The target was the bacterial phosphocarrier protein HPr.

Target sequence: MLTQTLTVKNRLGLHARPSALLAKTANLYESSILLKDKVRTVDAKSILGLMTMALPKGTELVVCVDGPDEASALRHVVELFETRFGEPD

Starting binder sequence: MDYERMSIDELRAEMRRLEREFYKVVDQYMADPDYRAARAAGEPASASPRLAELDRIAKVYLKKYLRALELLDEKLAQQ

Predicted complex (target, then binder):
């Protein structure tokens, strides 16, 4: 299991488009991918789960990845957050 | 619906329509008693038939949204 703290860096936060891209990416991997904030844990493979979080820019969360492809999955998820899901600041 | 034949403006309108459908499903999901109970316990929502059905509906919208987004990005890159 790998964990890493991520920050929502895109201006509009985790709205429909970044949530769709994250769900698409998470579903490429066999590993479990969970996002955690102070109050809840959400399955990154669930578009509904992601959209219930509705995280604004600046929000910190922890990603937990566990499975046979966990290193690749984590790298890809981190890349999405670091590149702001292809959105401007 | 033939996304491949849509203009940039039509694809944007379709994506806005799908976003509205996403939020309707999210509202139903968050209002569900099983979701609320799991949220209050700090747990992921688990296998409720109602929540599973909402998840399936959302996956249909997700597939359409991602296709429209792919085509929109392609058209914008060609400008």
């Amino acid at each position: 299991m790998l964990t890493q703290t991520l920050t929502v860096k895109n201006r509009l936060g985790l709205h429909a488009r970044p949530s769709a891209l994250l769900a698409k990416t998470a579903n490429l991997y066999e590993s479990s991918i969970l996002l955690k904030d102070k109050v809840r844990t959400v399955d990154a493979k669930s578009i509904l789960g992601l959209m219930t979080m509705a995280l604004p820019k600046g929000t910190e969360l922890v990603v937990c990845v566990d499975g046979p492809d966990e290193a690749s999955a984590l790298r890809h998820v981190v890349e999405l957050f670091e590149t702001r899901f292809g959105e401007p600041d | 619906m033939d996304y491949e034949r849509m203009s940039i403006d039509e694809l944007r309108a379709e994506m806005r329509r799908l976003e509205r459908e996403f939020y309707k499903v999210v509202d139903q999901y968050m209002a569900d008693p099983d979701y609320r109970a799991a949220r209050a316990a700090g747990e992921p929502a688990s296998a409720s038939p109602r929540l599973a059905e909402l998840d399936r509906i959302a996956k249909v919208y997700l597939k359409k949204y991602l296709r429209a987004l792919e085509l929109l990005d392609e058209k914008l890159a060609q400008q």

All structures and changes in binding described here were computed, not measured.

## Variant 1: R39F and A45P

The starting binder was the first template, the best design so far. Its Arg39, in helix 2, lay against the like-charged target Arg40, while Ala45, in a loop, had no steady contact. In the model, R39F with A45P left the binder far worse at binding. Phe39 still touched Arg40, so the contacts did not explain the loss.

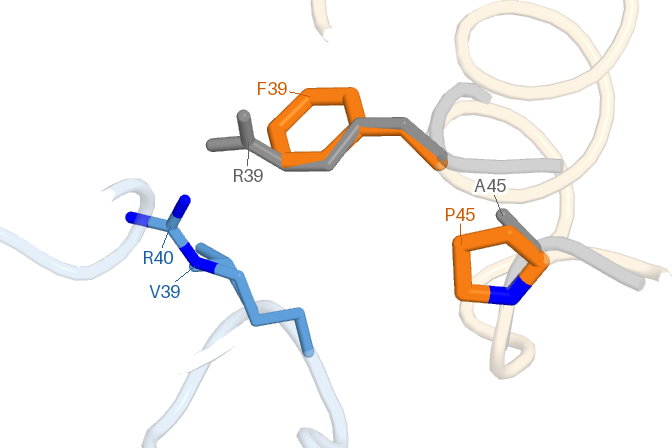
R39F and A45P near target Val39 and Arg40, with old side chains gray, new ones orange and target residues blue. Here and below, any dashes link polar atoms that lie close in one sampled model; some don't hold up in repeat predictions, and the text doesn't count them.

## Variant 2: L62V and L69H

In helix 3, Leu62 rested on target Ala20 and Ile47, and Leu69 on target Leu21. Predicted affinity with L62V and L69H declined sharply from the template. No reliable binding arrangement emerged. Shortening one leucine and making the other polar may have eroded hydrophobic packing.

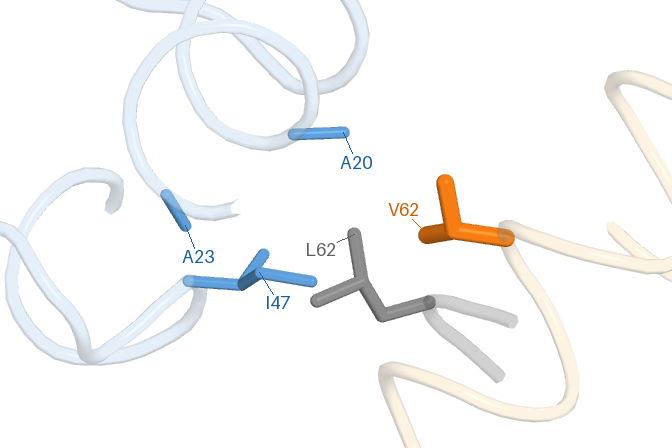
L62V beside target Ala20, Ala23 and Ile47.

## Variant 3: V26I and Y65E

Val26, in helix 1, contacted target Met51, and Tyr65, in helix 3, covered target Arg17 and Ala20. Given V26I and Y65E, modelled binding dropped steeply. The binder's placement became uncertain. Glutamate can pair with arginine, but lost aromatic packing or added bulk at position 26 may have mattered more.

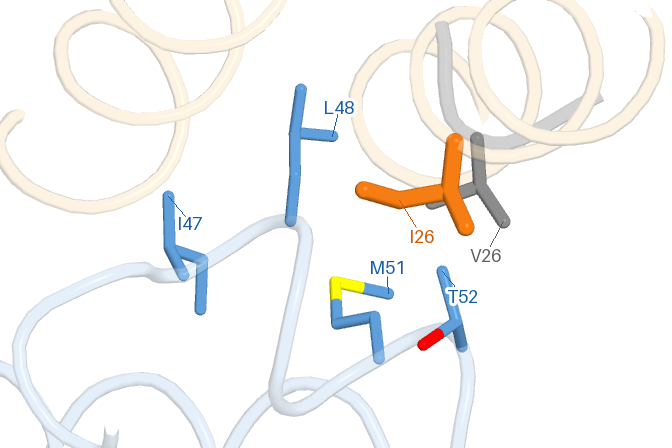
V26I, overlaid on the template's pose, near target Leu48, Met51 and Thr52.

## Variant 4: D55I and A58I

In helix 3, Asp55 grazed target Ser46 and Leu48, and Ala58 sat against that same leucine. The predicted interaction suffered greatly with D55I and A58I. The complex could not be modelled with confidence, possibly because the branched isoleucines crowded target Leu48.

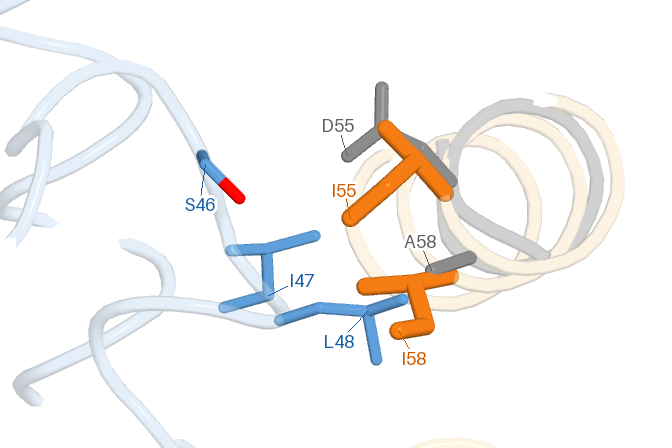
D55I and A58I, overlaid on the template's pose, near target Ser46, Ile47 and Leu48.

## Variant 5: M30S and L62I

Met30, in helix 1, touched target Thr52, while Leu62 met target Ala20 and Ile47. In the prediction, the M30S and L62I mutant looked like a large step backward. Its position on HPr was unresolved. Serine's short reach or isoleucine's different branching could have spoiled the fit.

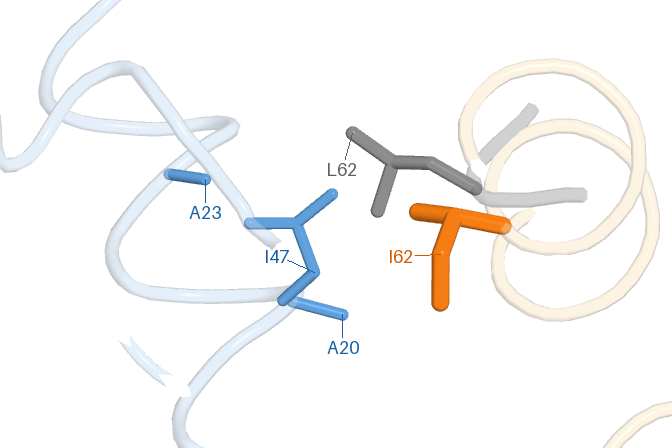
L62I beside target Ala20, Ala23 and Ile47.

## Variant 6: L62V and Y65A

Between them, Leu62 and Tyr65 covered target Arg17, Ala20 and Ile47. L62V with Y65A was predicted to make a much looser binder than the template. Val62 kept only Ile47, and Ala65 had no steady partner. Binder Asp55 gained hydrogen bonds to the target backbone, but binder Glu19, Val26 and Leu66 lost contacts, suggesting that the smaller side chains let the helices shift.

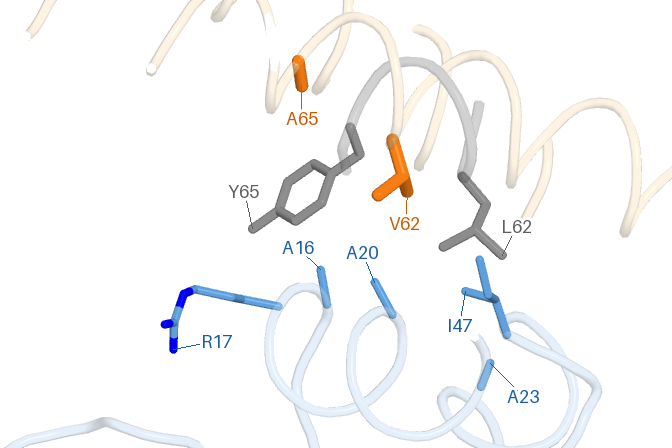
L62V and Y65A near target Arg17, Ala20 and Ile47.

## Variant 7: A58V and L62R

Ala58 faced target Leu48, and Leu62, a helical turn away, faced target Ala20 and Ile47. In the model, A58V with L62R appeared to leave binding far weaker. No dependable complex was obtained. Burying a charge against this nonpolar patch was probably costly, although valine's bulk may have contributed.

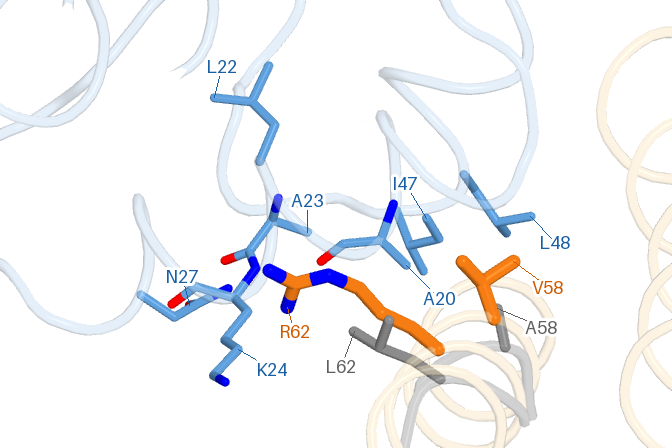
A58V and L62R, overlaid on the template's pose, near target Ala20, Lys24, Ile47 and Leu48.

## Variant 8: Y23F and M30A

Along helix 1, Tyr23 leaned on target Met51 and Met30 on target Thr52. Computed affinity with Y23F and M30A fell far below the template's. The docking was uncertain, and the loss of the tyrosine hydroxyl could not be separated from that of methionine's long side chain.

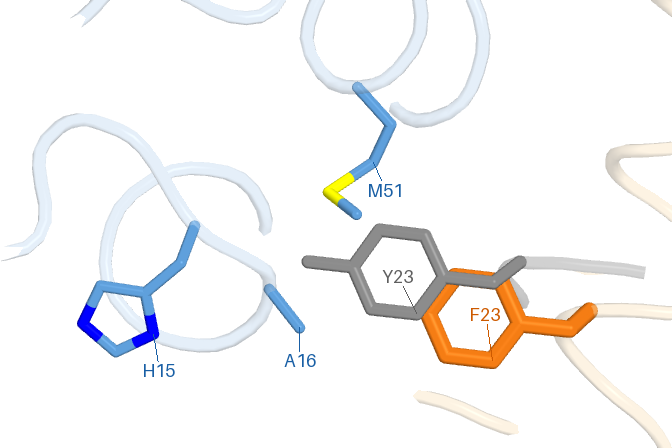
Y23F beside target His15, Ala16 and Met51.

## Variant 9: M30V and L66E

Met30 contacted target Thr52, and Leu66, in helix 3, lay against target Ala20 and Lys24. Given M30V and L66E, predicted binding dropped heavily. Val30 only brushed Thr52, and Glu66 grazed target Arg17 without forming a salt bridge. Contacts were both gained and lost elsewhere, suggesting that the binder resettled after losing nonpolar packing.

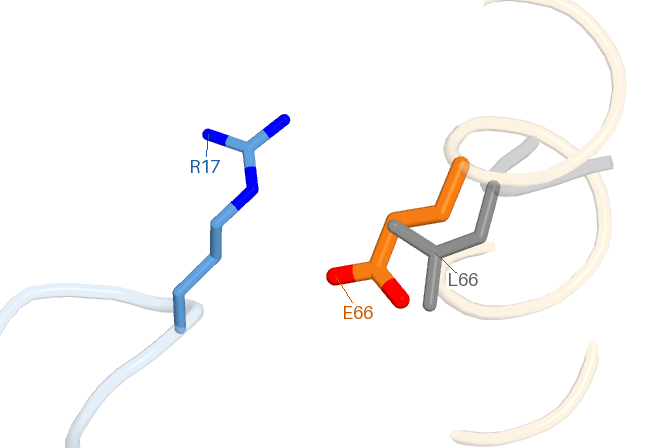
L66E near target Arg17, with the template overlaid on the variant's pose.

## Variant 10: M30S and A58F

The template's Met30 and Ala58 touched target Thr52 and Leu48, respectively. The modelled interaction suffered severely with M30S and A58F. No trustworthy placement was found. The ring may have been too large for position 58, though M30S had also appeared in an earlier losing variant.

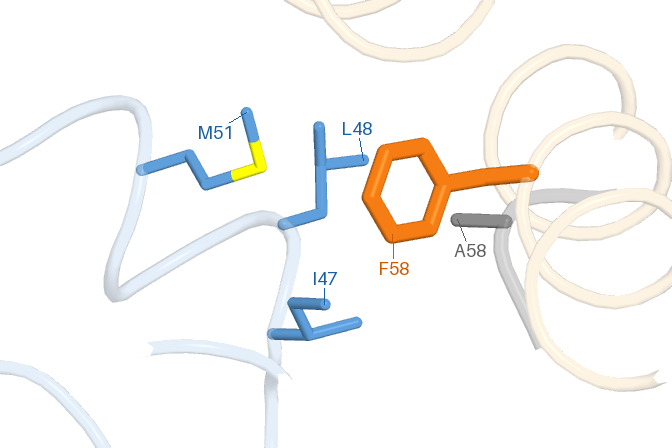
A58F beside target Ile47, Leu48 and Met51.

## Variant 11: D55I and L69F

Asp55 lightly touched target Ser46 and Leu48, and Leu69 met target Leu21. The D55I and L69F mutant looked like a major setback in the model. Its contacts could not be assigned reliably. Both variants carrying D55I fared badly, hinting that a polar group was useful there, but neither isolated it.

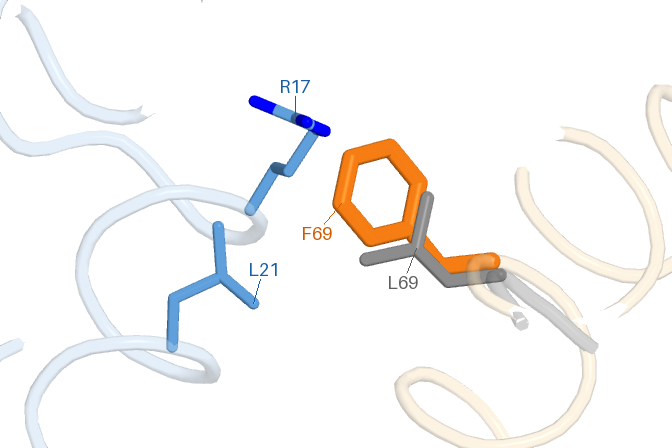
L69F, overlaid on the template's pose, near target Arg17 and Leu21.

## Variant 12: F22M and I57Q

Phe22, in helix 1, pressed on target Ile47 and Met51, whereas Ile57, in helix 3, had no steady contact. F22M with I57Q was predicted to make a tighter binder, which became the template. Met22 retained only Met51, Gln57 stayed off the interface, and the backbone of binder Gly42 gained a hydrogen bond to target Thr41. Flexible methionine may have let the binder settle better, although an indirect effect of Gln57 remained possible.

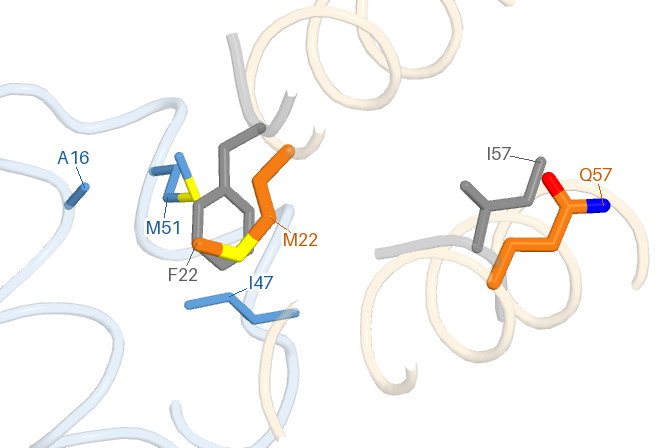
F22M and I57Q, shown with target Ala16, Ile47 and Met51.

## Variant 13: Y23F and L69R

In the new template, Tyr23 touched target Met51 and Leu69 touched target Leu21. In the model, Y23F with L69R left the binder far poorer at binding. The bound geometry was uncertain. Arg69 may have been repelled by target Arg17, and the missing hydroxyl was again a possible cause.

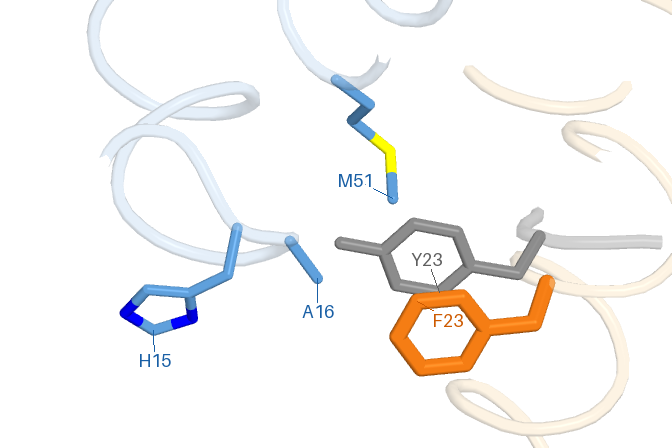
Y23F near target His15, Ala16 and Met51.

## Variant 14: V25L and V26A

In helix 1, Val25 contacted target Leu48, and Val26 contacted target Leu48 and Met51. Predicted affinity with V25L and V26A improved over the template, and both mutations were carried forward. Leu25 held Leu48, while Ala26 only skimmed it and target Thr52. Binder Tyr23 gained a hydrogen bond to the backbone of target Ala16, as binder Tyr29 and Tyr35 left Thr52. Moving bulk from position 26 to 25 may have seated the helix more favorably.

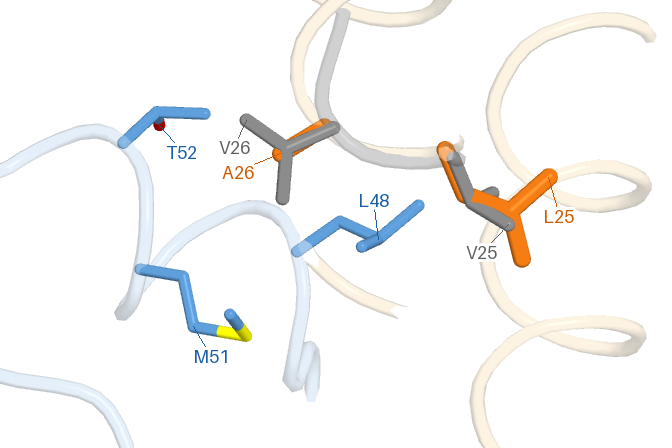
V25L and V26A beside target Leu48, Met51 and Thr52.

## Variant 15: Y23V and L69F

Tyr23 now combined its hydrogen bond with packing against target Ala16 and Met51, while Leu69 grazed target Arg17 and Leu21. Given Y23V and L69F, computed binding dropped sharply. Phe69 lay against Arg17, but Val23 scarcely reached Met51. Losing the tyrosine's ring and hydrogen bond probably outweighed any new packing.

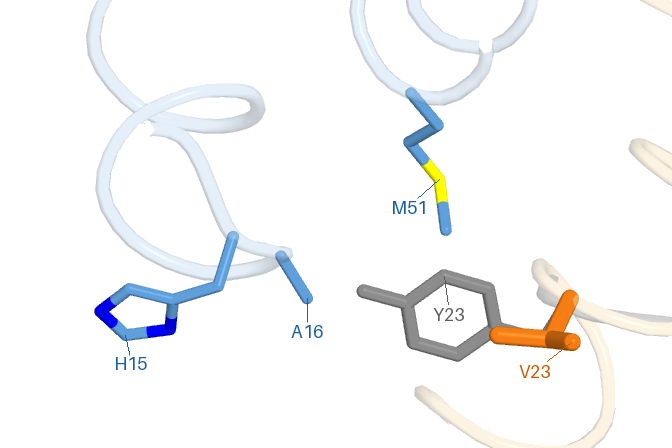
Y23V beside target His15, Ala16 and Met51.

## Variant 16: A26G and S46Q

Ala26 lightly touched target Leu48 and Thr52, and the binder's loop residue Ser46 formed a hydrogen bond with target Asp43. The predicted interaction was essentially unaffected by A26G and S46Q, and the template was kept. Gly26 made the same light contacts, while Gln46 traded the hydrogen bond for packing against the target's Ser46. Either both changes mattered little or their effects cancelled.

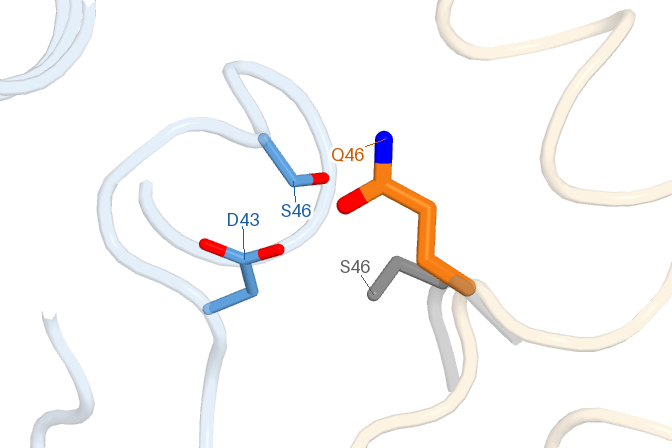
Binder mutation S46Q near target Asp43 and Ser46.

## The design and its interface

The best design was variant 14, carrying F22M, V25L, V26A and I57Q, and it was predicted to bind far better than the starting binder.

Final sequence: MDYERMSIDELRAEMRRLEREMYKLADQYMADPDYRAARAAGEPASASPRLAELDRQAKVYLKKYLRALELLDEKLAQQ

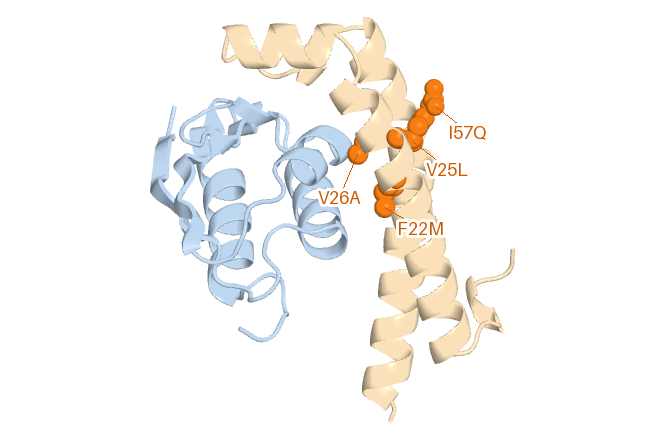
The final complex, with the target pale blue, the binder pale orange and side chains that differ from the start as orange spheres.

Because mutations came in pairs, preferences at single positions remained inferences. The predictions favored nonpolar coverage of target Ile47, Leu48, Met51 and Thr52 by a flexible Met22, Leu25, Tyr29, a long Met30 and Leu62, with small residues at binder positions 26 and 58. On the target helix spanning Ala16 to Lys24, they favored an aromatic Tyr65 and leucines at binder positions 62, 66 and, more peripherally, 69.

Hydrogen bonds bordered this core in the confidently modelled final complex. Binder Tyr23 reached the backbone of target Ala16, binder Asp55 engaged target Ser46 and the backbone of Ile47 and Leu48, and the binder's loop met target Thr41 and Asp43. The predictions disfavored variants that replaced Tyr23, Asp55, Leu62 or Tyr65, shortened Met30, enlarged Ala58, or put charges in place of the nonpolar contacts of helix 3.